Nanobody swaps against a bacterial cupin domain

The binder, a nanobody, covers a patch of strands and adjoining loops on a bacterial cupin type-2 domain-containing protein. This surface mixes acidic side chains with aromatic and aliphatic ones and an arginine.

Target sequence: MPLVPTRRAGLAERRLITPEDSQHQNMVLIDADSGAEVELHPVSNSESFFILRGEVEVFGDGWSELLGPGDSCYFPPGMEHGARVPAGSAQFLIVFAPCGVSRAPEPPR

Starting nanobody: QVQLVETGGGLVQPGGSLRLSCTASGFTFSLWSMTWYRQAPGKQRELVAVIGAVGGRTNYTDSVRGRFTISRDNTKNMVYLQMNSLKPEDTAVYYCNVSGGDSWGQGTQVTVSS

A model of the two together, with the target as the first chain:
Amino acid sequence: MPLVPTRRAGLAERRLITPEDSQHQNMVLIDADSGAEVELHPVSNSESFFILRGEVEVFGDGWSELLGPGDSCYFPPGMEHGARVPAGSAQFLIVFAPCGVSRAPEPPR
Amino acid sequence: QVQLVETGGGLVQPGGSLRLSCTASGFTFSLWSMTWYRQAPGKQRELVAVIGAVGGRTNYTDSVRGRFTISRDNTKNMVYLQMNSLKPEDTAVYYCNVSGGDSWGQGTQVTVSS
């Protein structure tokens, strides 16, 4: 089950590396407003976050942590996780690997 | 069962200081980032400050940045809010929690009045 990017208020994405660019990974840039949140969800591929600006709280079952510029985290396949921007705005990268499983640009309608 | 107990509130003049404390139990405190919220009468609860689980990284809502300092002591399961240069606009009931937490303490009242 891929990460389904939500179009909830305050999240925007730009695809930087797509399946047409690489068969091994996708990369998206996320711009998030204060209070933006992606609820806990499982994914079938791995995900890595890298924070460029602001602070992002990442969380899973029984834990949470605050990440800021220069921080990263890694979620192996199947690991449920979510993220939110508690204050200010934030910008961060998400890398999905392997490519093709998540196809992040196909959110449900 | 998650329990959160806030203390340290009171009546203070503008420009004064208070230090709030929160004791947490019922979960593994050192694994969670912690947040102070506040709620003034008739308003929605708003985030004030957040601190990461290991205590290295913090953030603040703009209206308190530079005046308030969040800190934590993982050996005591406590989170603190040092509030300096208090203004009447800071008057509220203050609460601590994990983000997204459904269990709330009674809060501690902070009143800033001349």

Residues are numbered sequentially along each chain rather than by an antibody scheme, and every swap is in the binder. All structures and outcomes are computed, coming from comparisons of predicted interfaces rather than from measurements.

Round 1. How does the starting design fare with L31P, I51T and T58N? Prediction: It underperforms badly in silico. In CDR1, binder Leu31 makes a backbone-to-backbone hydrogen bond with target Ser64, while binder Ile51 and Thr58 in CDR2 only graze the target. The variant has no reliable placement. Proline lacks an amide hydrogen and restricts the backbone, so it may disturb that pairing, though the other swaps could contribute.

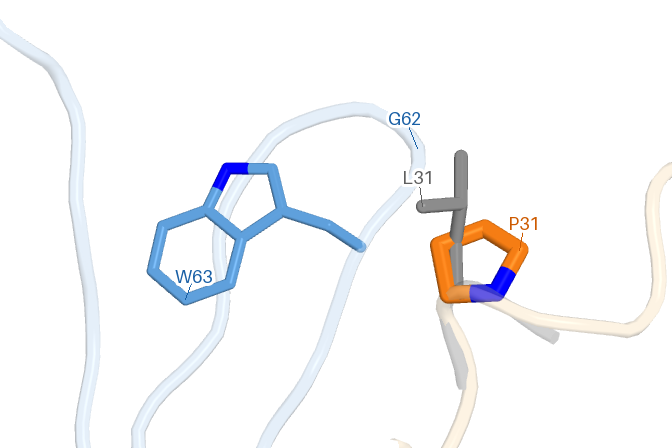
L31P near target Gly62 and Trp63, with the old side chain gray, the new one orange and target residues blue. Each close-up shows one of several predicted models, with close polar atoms joined by dashes; a bond that most other predictions lack is treated as absent in the text.

Round 2. What do L31R, S33L and I51V do to the starting design? Prediction: Binding becomes far less likely, by the model, and no dependable pose emerges. Binder Ser33, in CDR1, hydrogen-bonds to target Glu57 and Ser64. Leucine is larger and has no hydroxyl, a plausible problem at so polar a spot.

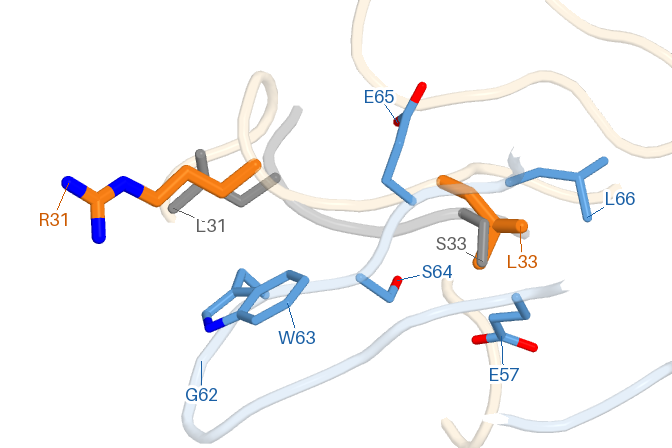
S33L and L31R beside target Glu57 and the stretch from Gly62 to Leu66.

Round 3. What about W32Y, S33I and G100I? Prediction: The variant underperforms the starting design in silico, with an uncertain placement. Binder Trp32 lies against target Gly62, Trp63 and Ser64, and tyrosine offers a smaller ring for that job. Isoleucine removes the hydroxyl of binder Ser33 and adds bulk at CDR3 position 100, where glycine only brushes target Arg84. These effects cannot be separated.

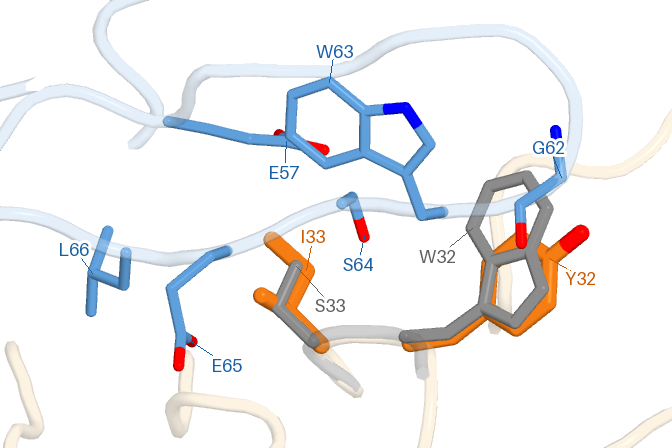
S33I and W32Y with target Glu57, Gly62, Trp63 and Ser64.

Round 4. How do L31H, I51V and G100F compare with the starting design? Prediction: They outperform it by a wide margin in silico, and all three carry forward in the new running best. Binder His31 keeps the backbone bond to target Ser64 and adds contact with target Trp63. Binder Phe100 reaches target Phe59, while binder Val51 makes no consistent contact. Rings resting on exposed aromatic side chains could explain the gain, though no swap is tested alone.

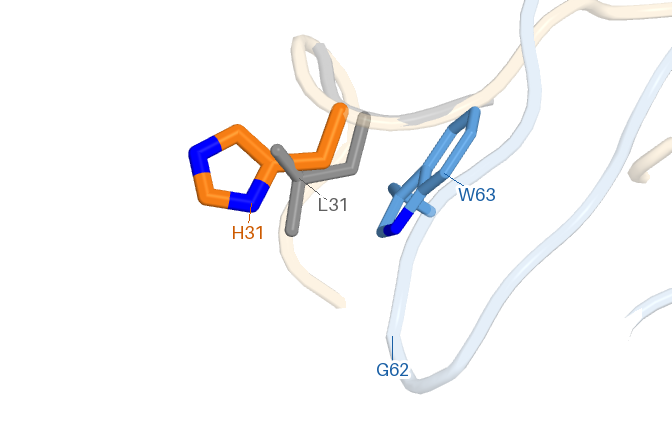
L31H next to target Gly62 and Trp63.

Round 5. What happens when the running best takes S33H, R57G and F100L? Prediction: The model finds it much less likely to bind and cannot place it confidently. In CDR2, binder Arg57 lies along target Leu66, Leu67 and Gly68, hydrogen-bonds to the backbone of target Pro69 and forms a salt bridge with target Asp71. Glycine has no side chain to do any of this. The variant also gives up binder Ser33 and the ring that meets target Phe59.

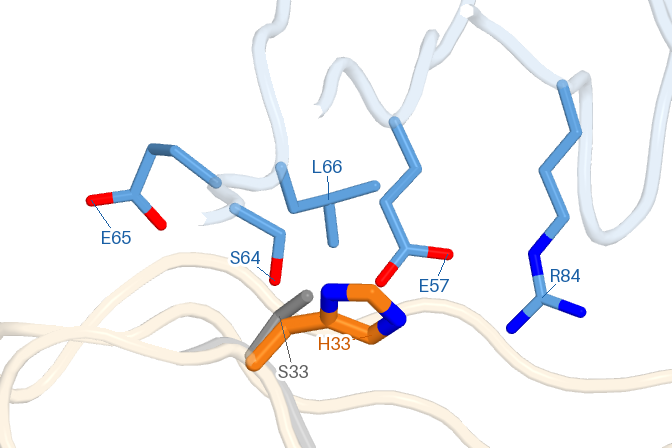
S33H overlaid on the earlier pose, near target Glu57, Ser64 and Glu65.

Round 6. Where do H31V, V54A and S99Y leave the design? Prediction: It falls far below the running best in silico. Binder Val31 keeps the backbone bond to target Ser64 but loses target Trp63. Binder Ala54 merely grazes target Glu65, where valine had a hydrogen bond involving backbone. In CDR3, binder Tyr99 trades serine's hydrogen bonds to target Glu57 and Arg84 for packing against target Leu40, Phe59 and Arg84. The new packing apparently does not offset the combined losses.

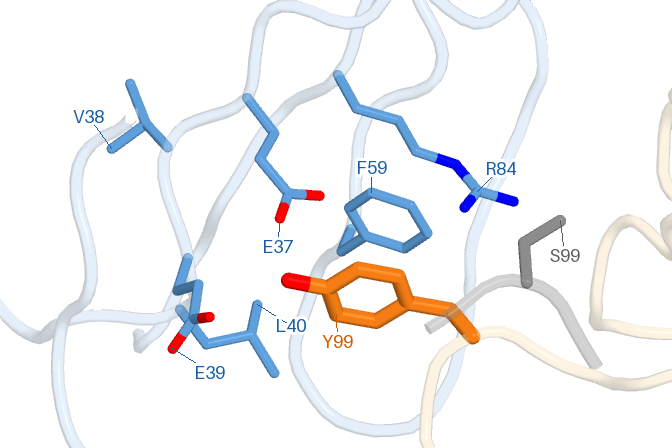
S99Y, with the old binder overlaid on the new pose, near target Leu40, Phe59 and Arg84.

Round 7. What follows from S33K, T58S and N59H? Prediction: A steep drop in silico, with no trustworthy pose. Lysine might seem suited to target Glu57, but it is probably too long for the place of binder Ser33, close against the target strand. Binder Asn59, which touches target Glu55 and hydrogen-bonds to the backbone of target Ala87, is also replaced, as is the peripheral binder Thr58.

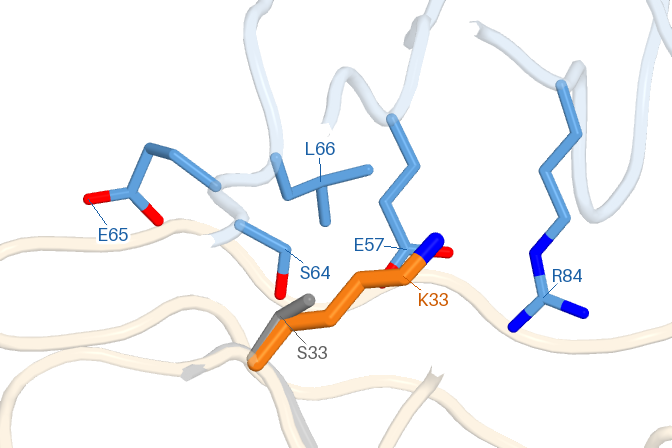
S33K overlaid on the earlier pose, with target Glu57, Ser64 and Arg84.

Round 8. How does S33K fare alongside A53L and S99T? Prediction: This variant is far less likely to bind, by the model, and its position is unresolved. Binder Ala53 sits near enough to target Glu65 for a hydrogen bond involving backbone, so leucine may crowd it. Threonine keeps a hydroxyl at binder position 99, but the variant again lacks Ser33.

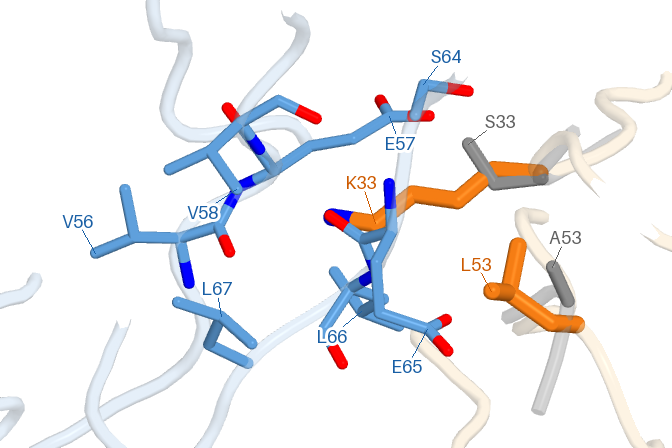
A53L and S33K overlaid on the earlier pose, near target Glu57, Glu65 and Leu66.

Round 9. What is the effect of N59V, S99Y and F100R? Prediction: The variant outperforms the running best in silico and replaces it, keeping all three swaps. Binder Val59 gives up asparagine's hydrogen bond but packs against target Glu55, Leu66, Pro86 and Ala87, a largely nonpolar patch that should suit valine. Binder Tyr99 hydrogen-bonds to target Glu37 and rests on target Phe59 and Arg84. Binder Arg100 still contacts target Phe59, so a ring is not essential there. Since S99Y also appears in round 6, its value may depend on the accompanying swaps.

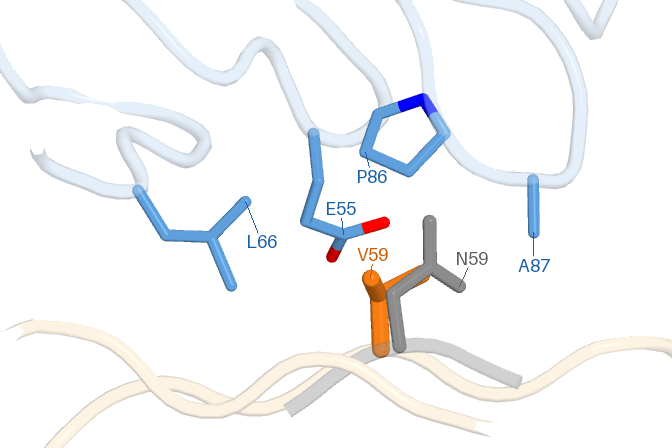
N59V among target Glu55, Leu66, Pro86 and Ala87.

Round 10. How does this running best respond to W32F, T58N and Y99I? Prediction: It becomes less likely to bind, by the model. Binder Phe32 still touches target Gly62 and Trp63, but lacks tryptophan's ring NH and loses both the hydrogen bond to the Gly62 backbone and the contact with target Ser64. Binder Ile99 packs on target Glu57, Phe59 and Arg84 without bonding to target Glu37. Binder Asn58 stays marginal, and binder Arg57 loses its bond to target Pro69. Packing alone seems a poor substitute for these polar links.

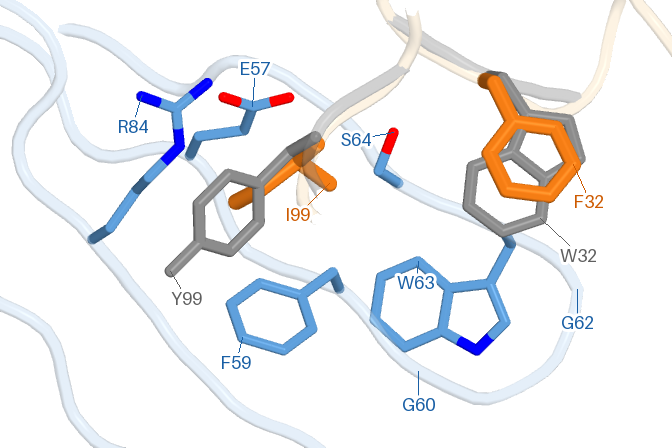
Y99I and W32F with target Glu57, Phe59, Gly62, Trp63 and Arg84.

Round 11. What comes of V59I, Y99T and R100N? Prediction: The design underperforms sharply in silico and has no convincing pose. Isoleucine is a modest enlargement of binder Val59, but both CDR3 side chains get shorter. They probably cannot reach target Glu37 or cover target Phe59 as binder Tyr99 and Arg100 do.

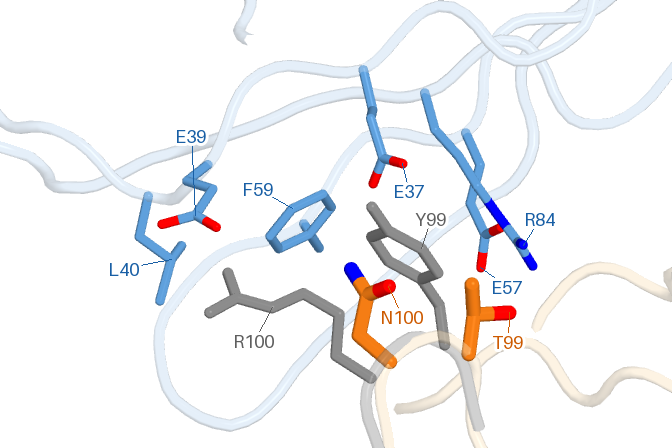
Y99T and R100N overlaid on the earlier pose, near target Glu37, Phe59 and Arg84.

Round 12. What does the model make of G52N, R57Y and Y99D? Prediction: It rates binding far less likely and finds no firm placement. Tyrosine at binder position 57 cannot form the salt bridge with target Asp71, and aspartate at 99 brings negative charge toward an acidic region. Asparagine also adds a side chain where binder Gly52 skims target Glu65 and Leu66. Keeping binder Ser33 is evidently not enough.

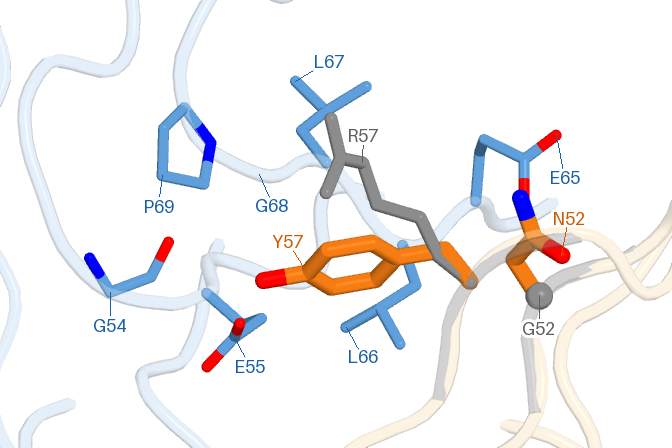
R57Y and G52N overlaid on the earlier pose, along target Glu65 to Pro69.

Round 13. How do S33G, R57S and R100I perform? Prediction: Far below the running best in silico, with the pose left uncertain. Glycine cannot crowd the target, which hints that binder Ser33 matters for its hydroxyl as well as its size. However, the variant also loses both interface arginines, including the binder's link to target Asp71.

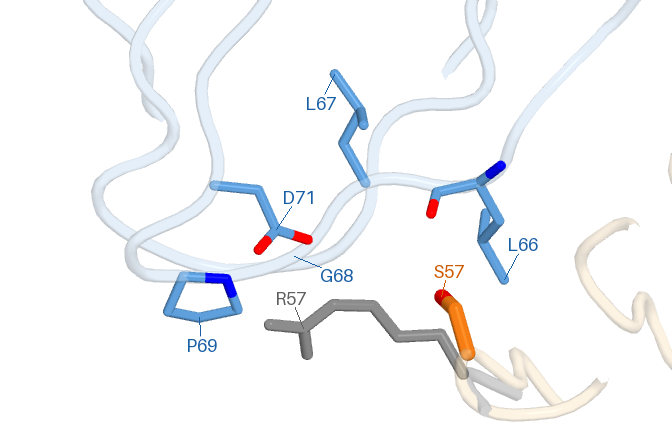
R57S overlaid on the earlier pose, beside target Leu66 to Pro69 and Asp71.

Round 14. What results from S33D, V54R and Y99S? Prediction: Binding is much less likely, by the model, and no pose is credible. Aspartate at binder position 33 would face target Glu57, inviting repulsion. Returning to binder Ser99 removes the ring against target Phe59. Any attraction between the new binder Arg54 and target Glu65 does not rescue the combination.

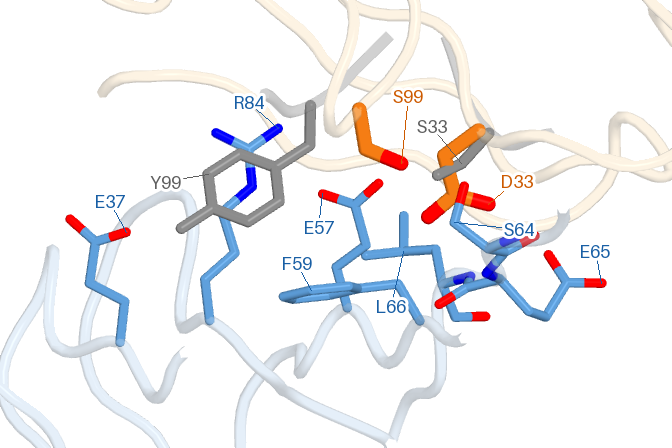
S33D and Y99S overlaid on the earlier pose, with target Glu37, Glu57 and Phe59.

Round 15. How does the running best do with A53S, T58D and Y99N? Prediction: It underperforms heavily in silico and cannot be placed reliably. Asparagine can hydrogen-bond, but lacks the reach and flat face of binder Tyr99. Binder Asp58 adds negative charge near target Glu55, and binder Ser53 adds a hydroxyl by target Glu65. Which matters most is unclear.

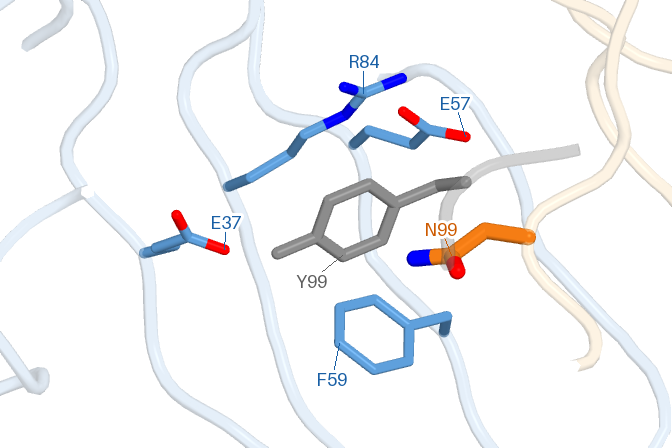
Y99N overlaid on the earlier pose, near target Glu37, Glu57, Phe59 and Arg84.

Round 16. What do S33L, T35W and V50F bring? Prediction: A large setback in silico, with no settled pose. Binder Thr35 hydrogen-bonds to target Arg84, and binder Val50 fits against target Leu66 and Pro86. All three swaps add bulk where smaller residues already reach the target, and two remove hydroxyls, so crowding and lost bonds are both plausible causes.

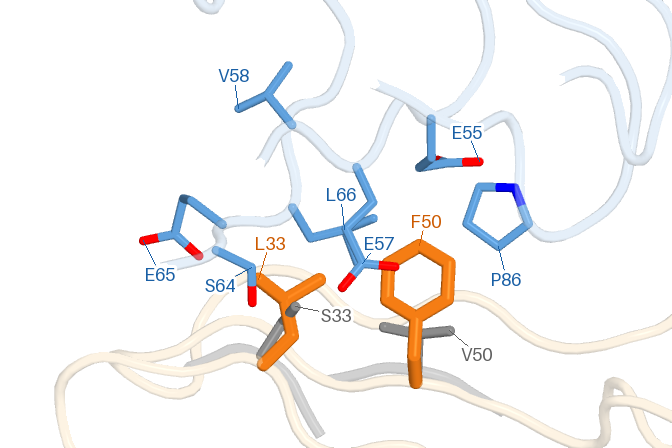
S33L and V50F overlaid on the earlier pose, with target Glu57, Ser64, Leu66 and Pro86.

Round 17. What is the outcome of H31R, S33K and R57H? Prediction: The model considers binding far less likely and offers no secure placement. Arginine could in principle keep the backbone bond from binder position 31 to target Ser64. But lysine replaces binder Ser33, and histidine, shorter and mostly neutral, is a weak stand-in for binder Arg57 opposite target Asp71. Extra positive charge in CDR1 does not appear to compensate.

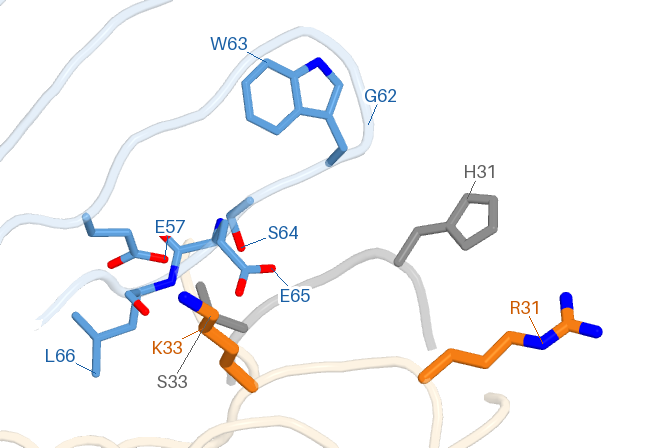
S33K and H31R near target Glu57, Trp63 and Ser64.

Round 18. Where do S33D, V50T and R57T place the design? Prediction: It trails the running best by a long way in silico, without a dependable pose. Threonine matches the shape of binder Val50 but puts a hydroxyl against nonpolar target Leu66 and Pro86. The other swaps bring an acid toward target Glu57 and remove the partner of target Asp71, so all three may cost something.

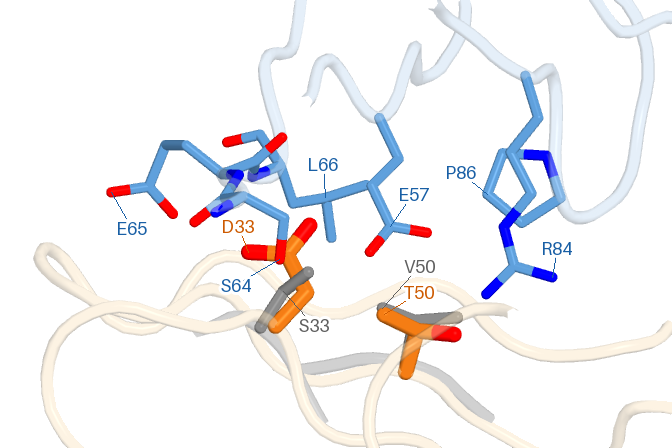
S33D and V50T overlaid on the earlier pose, with target Glu57, Leu66 and Pro86.

Round 19. What happens with S33I, A53G and Y99D? Prediction: The variant is much less likely to bind, by the model, and its placement stays doubtful. Isoleucine cannot supply the side-chain hydrogen bonds of binder Ser33, and glycine may loosen CDR2 beside target Glu65. Aspartate replaces binder Tyr99 with a short side chain that target Glu37 and Glu57 could repel.

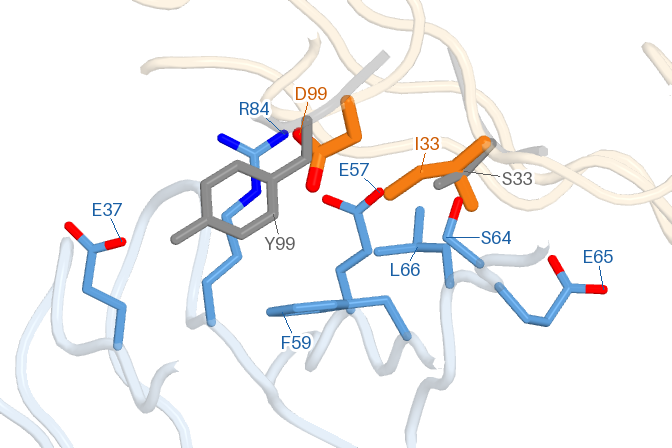
S33I and Y99D overlaid on the earlier pose, near target Glu37, Glu57 and Phe59.

The overall best is the round 9 design, which differs from the start by L31H, I51V, N59V, S99Y and G100R. It far outperforms the starting nanobody in silico, although its predicted interface is only moderately confident.

Final nanobody: QVQLVETGGGLVQPGGSLRLSCTASGFTFSHWSMTWYRQAPGKQRELVAVVGAVGGRTVYTDSVRGRFTISRDNTKNMVYLQMNSLKPEDTAVYYCNVYRGDSWGQGTQVTVSS

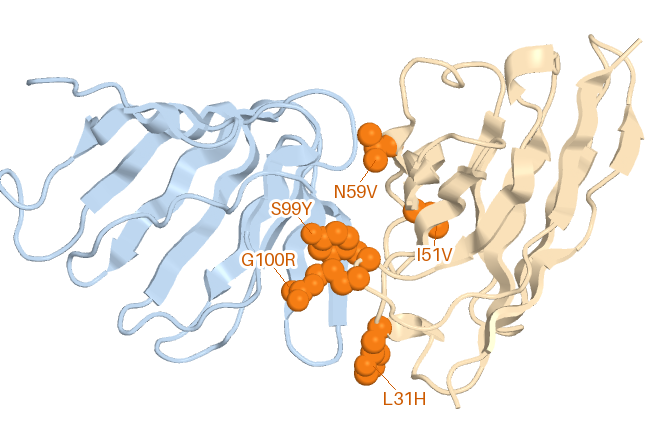
The whole final complex, target pale blue and binder pale orange, with side chains that differ from the start as orange spheres.

What does this target want from a binder? Because swaps always come in groups, preferences at single positions are inferences. The predictions favor a CDR1 that pairs its backbone with target Ser64, with binder His31 followed by Trp32 against target Gly62 and Trp63. They favor small hydroxyl side chains in binder Ser33, for target Glu57 and Ser64, and binder Thr35, for target Arg84. Every variant that replaces Ser33 fares worse.

In CDR2, they favor a small binder Ala53 beside target Glu65 and a long, positive binder Arg57 reaching target Asp71. Compact nonpolar binder Val50 and Val59 cover target Leu66 and Pro86, with framework Leu47 also resting on that proline. In CDR3, the favored pattern is binder Tyr99, bonding to target Glu37 while packing on target Phe59 and Arg84, followed by a large side chain such as arginine or phenylalanine against Phe59.

The predictions argue against proline at binder position 31, added bulk at 33, 35 or 50, losing the charge at 57, shrinking Tyr99 in the final design, and placing acidic side chains near the target's glutamates.